# Shaping a minibinder against a papillomavirus E1 helicase domain

A tryptophan near the start of the target chain marked this site, amid a spread of hydrophobic side chains bordered by arginines and histidines. The target was the SF3 helicase domain of replication protein E1 from human papillomavirus type 41.

Target sequence: NSWRGIVHFLRYQGQEFLPFMCKMHNFLHHRPKKSTLVLCGPSDTGKSYFANGLNKFLDGHVLSFVSNGSHFWLSPLRGARCCLIDDATLTFWRYADQNMRALLDGYEISIDAKHRNPMQTRAPPLIITTNEDIMRLDEFKYLQTRTMYVYFNKPFPLKGNGQPL

The starting 93-residue minibinder: GMQELKNEIVRLNAEADAKQDAVPKAKDKKQAIKDIEALLDRALDLLKELVKQNDEAVAAQGPTEELAKMFDQIEDVLASFFFLLLRNFVLGN

Backbone model:
Amino acid sequence: NSWRGIVHFLRYQGQEFLPFMCKMHNFLHHRPKKSTLVLCGPSDTGKSYFANGLNKFLDGHVLSFVSNGSHFWLSPLRGARCCLIDDATLTFWRYADQNMRALLDGYEISIDAKHRNPMQTRAPPLIITTNEDIMRLDEFKYLQTRTMYVYFNKPFPLKGNGQPL
Amino acid sequence: GMQELKNEIVRLNAEADAKQDAVPKAKDKKQAIKDIEALLDRALDLLKELVKQNDEAVAAQGPTEELAKMFDQIEDVLASFFFLLLRNFVLGN
Repeated sequence: NSWRGIVHFLRYQGQEFLPFMCKMHNFLHHRPKKSTLVLCGPSDTGKSYFANGLNKFLDGHVLSFVSNGSHFWLSPLRGARCCLIDDATLTFWRYADQNMRALLDGYEISIDAKHRNPMQTRAPPLIITTNEDIMRLDEFKYLQTRTMYVYFNKPFPLKGNGQPL
Repeated sequence: GMQELKNEIVRLNAEADAKQDAVPKAKDKKQAIKDIEALLDRALDLLKELVKQNDEAVAAQGPTEELAKMFDQIEDVLASFFFLLLRNFVLGN
């Protein structure tokens, strides 16, 4: 049962099953303020592997943050079931704190697309991977209550031949 | 007891799985998804109670062979539940 392998991986990373499942349940039900799942930890822990697998299973879109003052990088949110932001940096988190509060609260927001009229939509659930633990940073108090953090702090387990599990 | 909780979670997962298989042919797909959500919500409530009882038993008497077997069964039903939860999201969106 491949799903037991996923459960074992989460336990290896130190996650208690029920708190994780409750976060997942909130995420999948698109609960306001509880629709953003953040996988936090160093590189090589498997957080991006898990996040990409989950996003693909849910048929989600991928966003690529661009720090140029424009909001066009958000356009794939339009019509998505869920979206992945992989490798969120401190620059992204500052942008999110300033510009994504209504989005994270679950309100309908205006989402721009280049050369198209803005679309009013409620953002879908978000999966974010990051090395930045904003739960320890006082400047992000607003975001701390709008994100559900899951920590990946151990090296990604490999088979004896170096392949992922 | 814990075995009765586990058996009911297995029953709820099996019913949800069967109802998910029937969703493409349902007259009212939105209602079918809502009915499955109710089953999964009940399964989650029972999972919370089962894990609580297992943790309390381990705390009271230490890890025993019987409690280790129950924990392994809890992992099985959790894995099935997680899959059903994700599949229900895909079917409903």

All structures and all gains or losses in binding were computed predictions, unchecked by experiment. Each design was built from, and compared with, the best so far, called the incumbent.

## Helix 3 and its helix 2 flank

The first design put tryptophan in place of the binder's Phe89, which lay against target Leu28, Leu58 and Arg81. It underperformed in silico. Trp89 kept those neighbours and hydrogen-bonded to the Leu28 backbone, but binder Glu37 lost touch with target His29. The local contacts did not explain the setback.

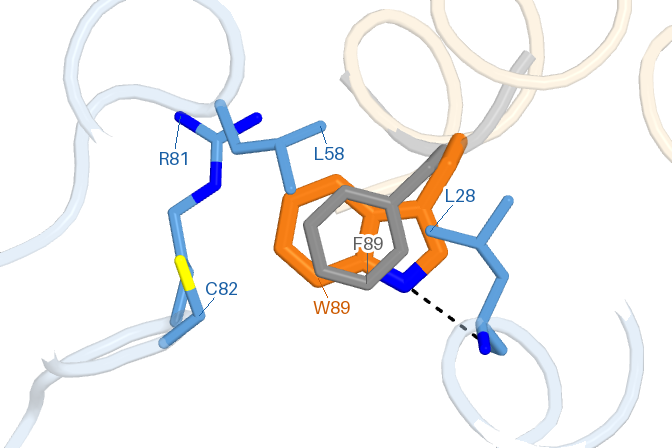
Tryptophan (orange) in place of Phe89 (gray), with target Leu28, Leu58, Arg81 and Cys82 in blue. Dashes in these pictures mark polar contacts in a single prediction; some don't hold up in repeat predictions, and the text doesn't count them.

Next came tyrosine in place of Glu75, which formed salt bridges with target Arg4 and Arg11 and touched Phe17. The calculation disfavored it. The ring reached target Val7, His8, Arg11 and Phe17 and added hydrogen bonds, but these probably could not repay the loss of a negative charge beside the arginines.

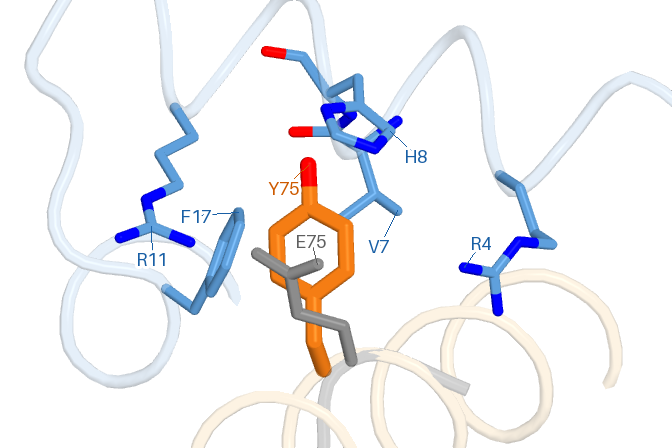
Tyrosine in place of Glu75, with target Arg4, Val7, His8, Arg11 and Phe17.

On helix 2, glutamine went in place of Leu47, which only grazed target Leu18. This design underperformed the incumbent. Gln47 was just as peripheral, while binder Ala79 and Phe81 lost contact with target Trp3 and Met21, respectively. The leucine may have helped position the binder's helices.

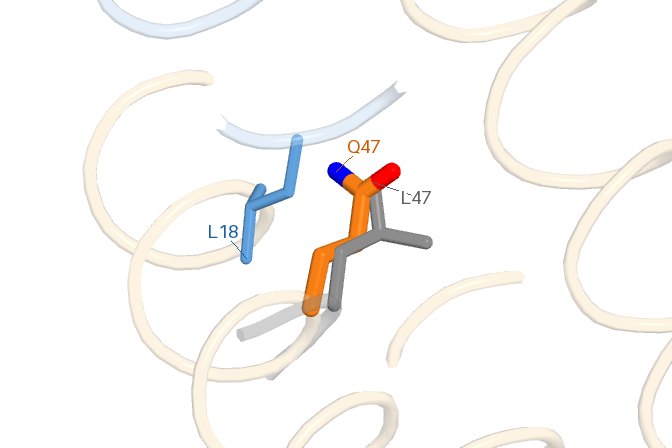
Glutamine in place of Leu47, beside target Leu18.

Arginine was then tried in place of Phe83, which rested on target Trp3 and Phe57. The swap was slightly favored and carried forward. Arg83 kept only Trp3, and binder Leu86 gained target Met24. Arginine's long chain and flat tip can lie against an indole, which may have made a ring unnecessary here.

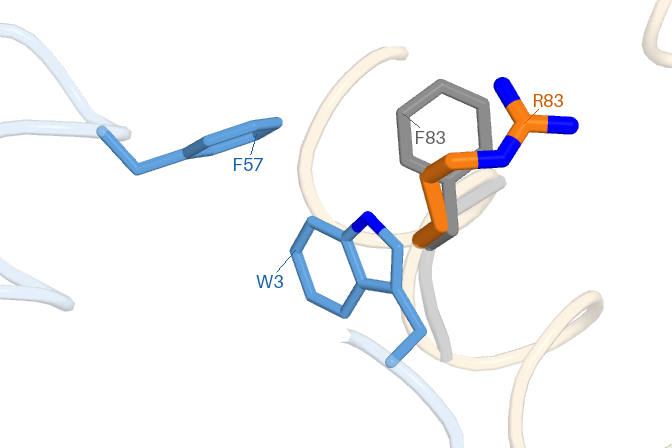
Arginine in place of Phe83, with target Trp3 and Phe57.

## The basic edge and the aromatic centre

One design combined tyrosine in place of Asp72, aspartate in place of Glu75 and leucine in place of Arg87. In the incumbent, Asp72 paired with target Arg4; Glu75 engaged Arg4, His8, Arg11 and Phe17; and Arg87 brushed Phe57. The combination underperformed in silico. Tyr72 scarcely reached Arg4, Asp75 touched Val7 and bridged only to Arg11, and Leu87 settled on Phe57. Reduced charge pairing with Arg4 may have hurt, though no single swap could be blamed.

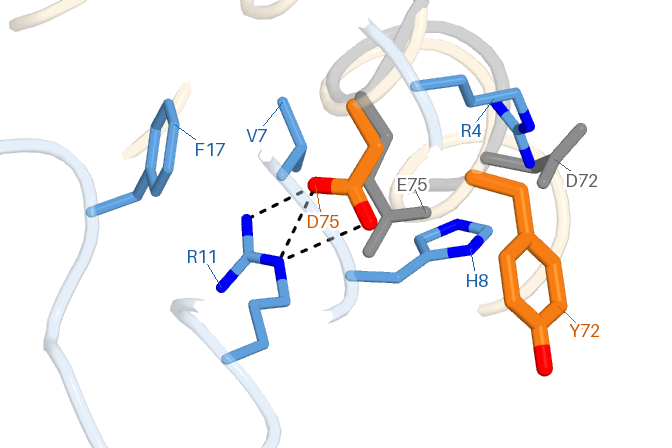
Aspartate in place of Glu75 and tyrosine in place of Asp72, near target Arg4, His8 and Arg11.

Another placed tryptophan at Val51 and methionine in place of both Phe82 and Arg83. Val51 had touched target Leu18, Arg83 had touched Trp3, and Phe82 had nestled among Trp3, Ile6, Phe20, Met21 and Met24. This set was disfavored by the calculation. Trp51 added target Glu16, Met82 traded Ile6 for Phe17, and Met83 added Phe57, while binder Glu75 lost its bonds to Arg4 and His8. A flexible chain perhaps filled the Phe82 pocket less well, but that swap was not isolated.

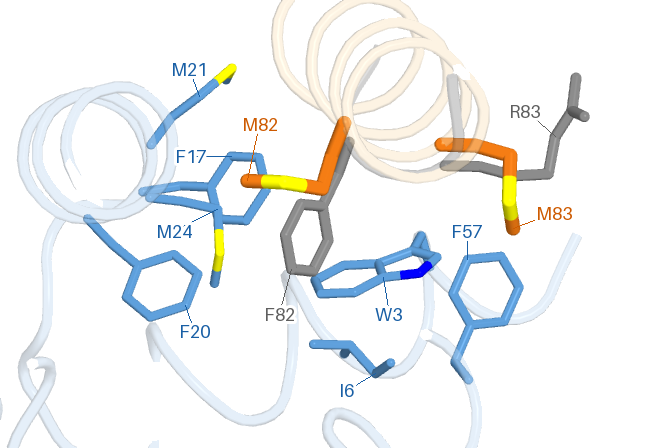
Methionine in place of Phe82 and Arg83, with target Trp3, Ile6, Phe20, Met21, Met24 and Phe57.

Aspartate in place of Glu75 was then tested alone, shortening the acid that reached target Arg4, His8, Arg11 and Phe17. It came out about level, so the incumbent stayed. Asp75 touched Val7 and kept the Arg11 salt bridge, suggesting that this pairing mattered more than glutamate's extra reach.

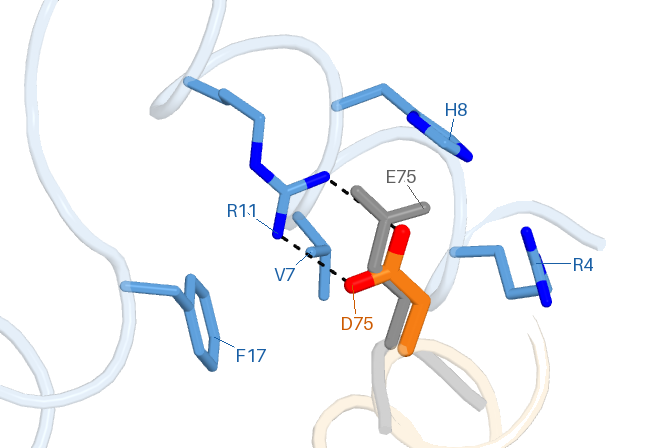
Aspartate in place of Glu75, with target Arg4, Val7, His8, Arg11 and Phe17.

## Along the hydrophobic face of helix 3

The following design had glutamate in place of Phe71, serine in place of Leu78 and methionine in place of Leu85. On the target, Phe71 had contacted Arg11 and Phe17, Leu78 had met Phe17 and Met21, and Leu85 had leaned on His25 and Leu28. It outperformed the incumbent in silico, and all three swaps were kept. Glu71 made no lasting target contact, Ser78 retained Phe17, and Met85 held the leucine's partners. Extra negative charge near the basic edge or a more adaptable fit at position 85 might have helped; the contacts did not settle it.

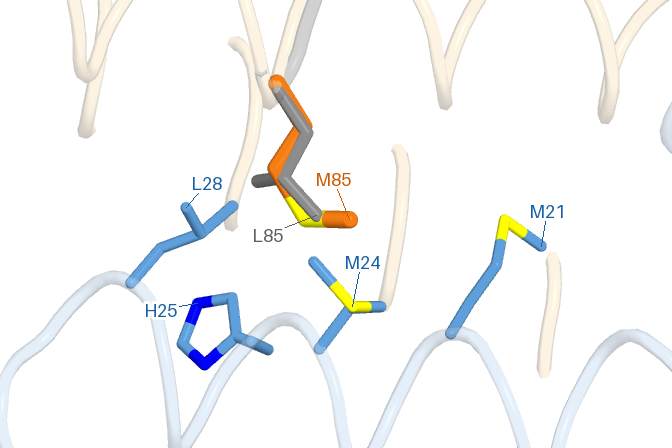
Methionine in place of Leu85, with target Met21, Met24, His25 and Leu28.

Methionine next went in place of Phe89, whose ring still sat against target Leu28, Leu58 and Arg81. The calculation disfavored the swap. Met89 kept those partners, reached Pro125 and made a backbone hydrogen bond to Arg81, while binder Asn93 lost its own. Since tryptophan had also underperformed, this spot seemed to prefer phenylalanine's particular size and shape.

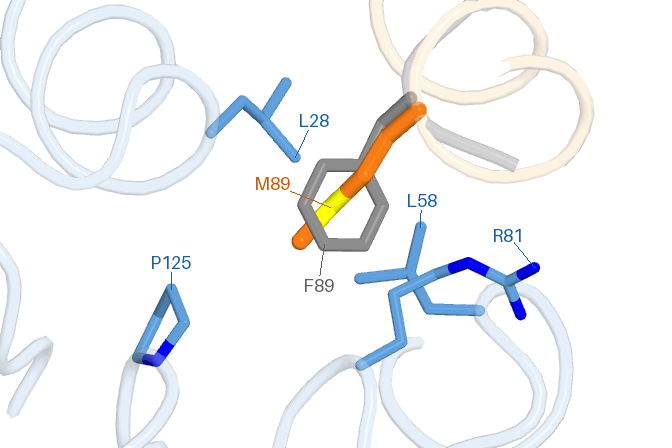
Methionine in place of Phe89, with target Leu28, Leu58, Arg81 and Pro125.

## Around the target's Arg4 and Arg11

Aspartate in place of Glu75 returned on the updated incumbent, where the glutamate bridged to target Arg4 and Arg11, hydrogen-bonded to His8 and touched Val7. The design was slightly favored and became the incumbent. Asp75 again held just Val7 and Arg11, so its contacts did not explain the gain. The changed binder neighbours at 71 and 78 may have suited a shorter acid.

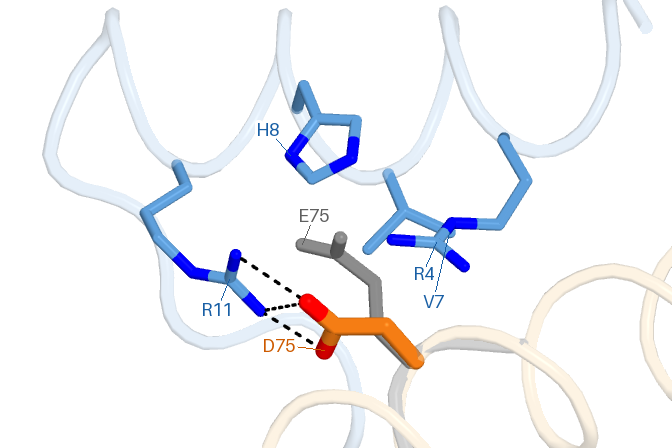
Aspartate in place of Glu75, with target Arg4, Val7, His8 and Arg11.

Next door, glutamate went in place of Asp76, which lay against target Arg4 in a salt bridge. The calculation saw essentially no difference, and Asp76 stayed. Glu76 made the same interactions, so charge probably counted for more than length.

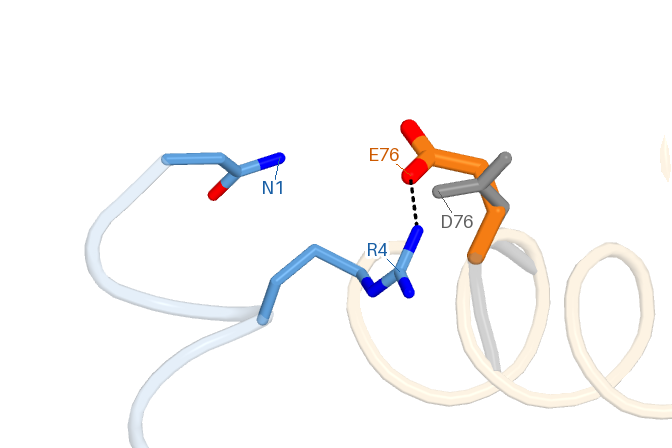
Glutamate in place of Asp76, with target Asn1 and Arg4.

A further design brought methionine in place of Lys48, arginine in place of Asp75 and valine in place of Phe82. Lys48 had touched target Leu18, Asp75 had held Val7 and Arg11, and Phe82 had filled the pocket of Trp3, Ile6, Phe17, Phe20, Met21 and Met24. It underperformed by a wide margin in silico. Met48 added target Cys22, Arg75 bonded to His8 but sat close to the like-charged Arg4 and Arg11, and Val82 reached only Trp3 and Met21. Repulsion and an underfilled pocket were both plausible causes, in unknown proportion.

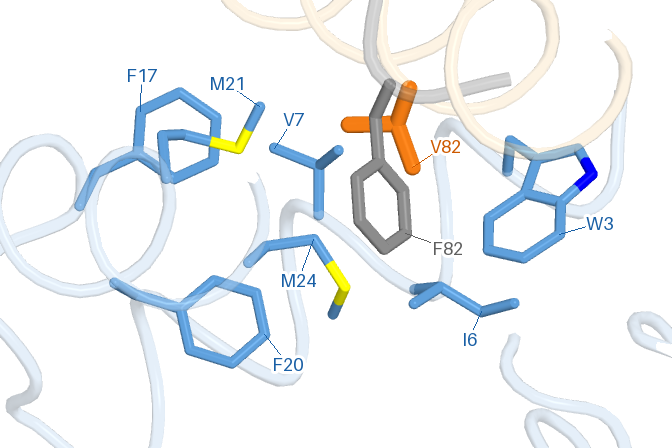
Valine in place of Phe82, with target Trp3, Ile6, Phe17, Phe20, Met21 and Met24.

Tyrosine in place of Asp72, a salt-bridge partner of target Arg4, was also tried alone. It roughly tied with the incumbent and was not kept. Tyr72 lay against Arg4 and made a backbone hydrogen bond to it, possibly offsetting the lost charge pair.

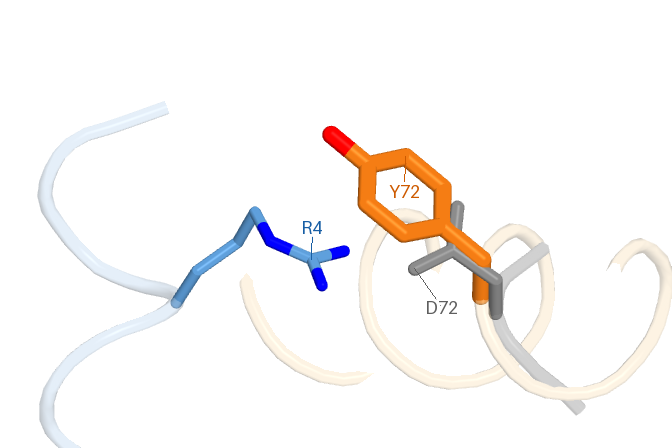
Tyrosine in place of Asp72, beside target Arg4.

Serine in place of Asp72 altered the same pairing with target Arg4. This was neither favored nor disfavored, and Asp72 remained. Ser72 hydrogen-bonded to Arg4, and binder Asp75 picked up a salt bridge to it, suggesting that nearby acids could cover for position 72.

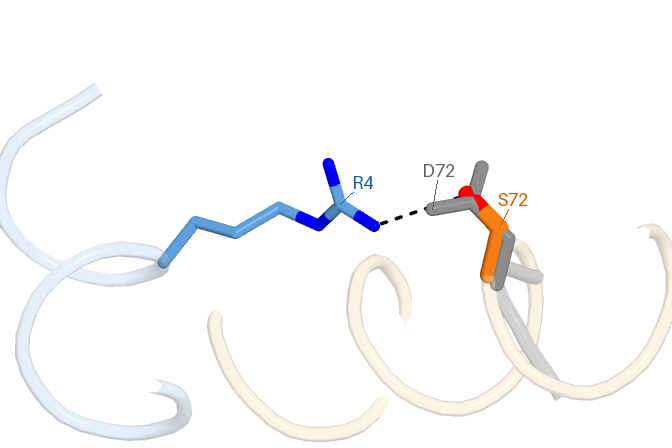
Serine in place of Asp72, beside target Arg4.

## The whole interface

The best design overall: GMQELKNEIVRLNAEADAKQDAVPKAKDKKQAIKDIEALLDRALDLLKELVKQNDEAVAAQGPTEELAKMEDQIDDVSASFFRLMLRNFVLGN

It carried Glu71, Asp75, Ser78, Arg83 and Met85, far outperformed the start in silico, and had a confidently predicted interface.

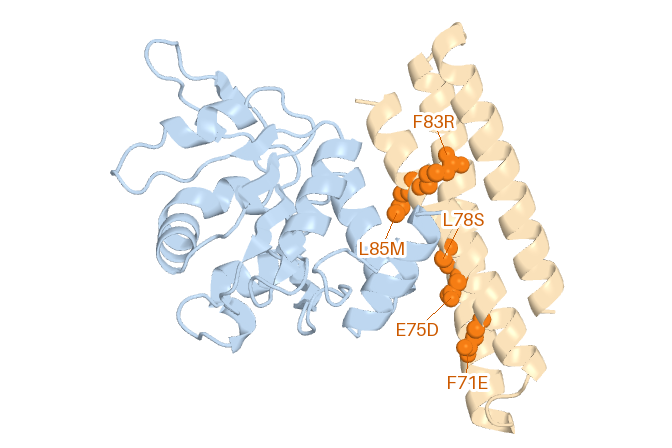
The final complex, with the target pale blue, the binder pale orange and side chains that differ from the start as orange spheres.

The predictions favored a hydrophobic face on helix 3, with Phe82 in the pocket beside target Trp3, Leu86 spanning Trp3, Leu28, Leu54, Phe57 and Leu58, and phenylalanine at 89 over tryptophan or methionine. Helix 2 supported it, with Glu37 and Asp41 hydrogen-bonding to target His29 and His25, and Lys48 and Val51 covering Leu18.

At the basic edge, they favored an acid at binder position 75 facing target Arg11 and accepted either acid at 76 facing Arg4. Position 72 was tolerant, and 83 needed no aromatic ring. The calculations argued against removing the acid at 75 or putting glutamine at 47 and, from combined swaps only, against a positive charge at 75 or a smaller, non-aromatic residue at 82.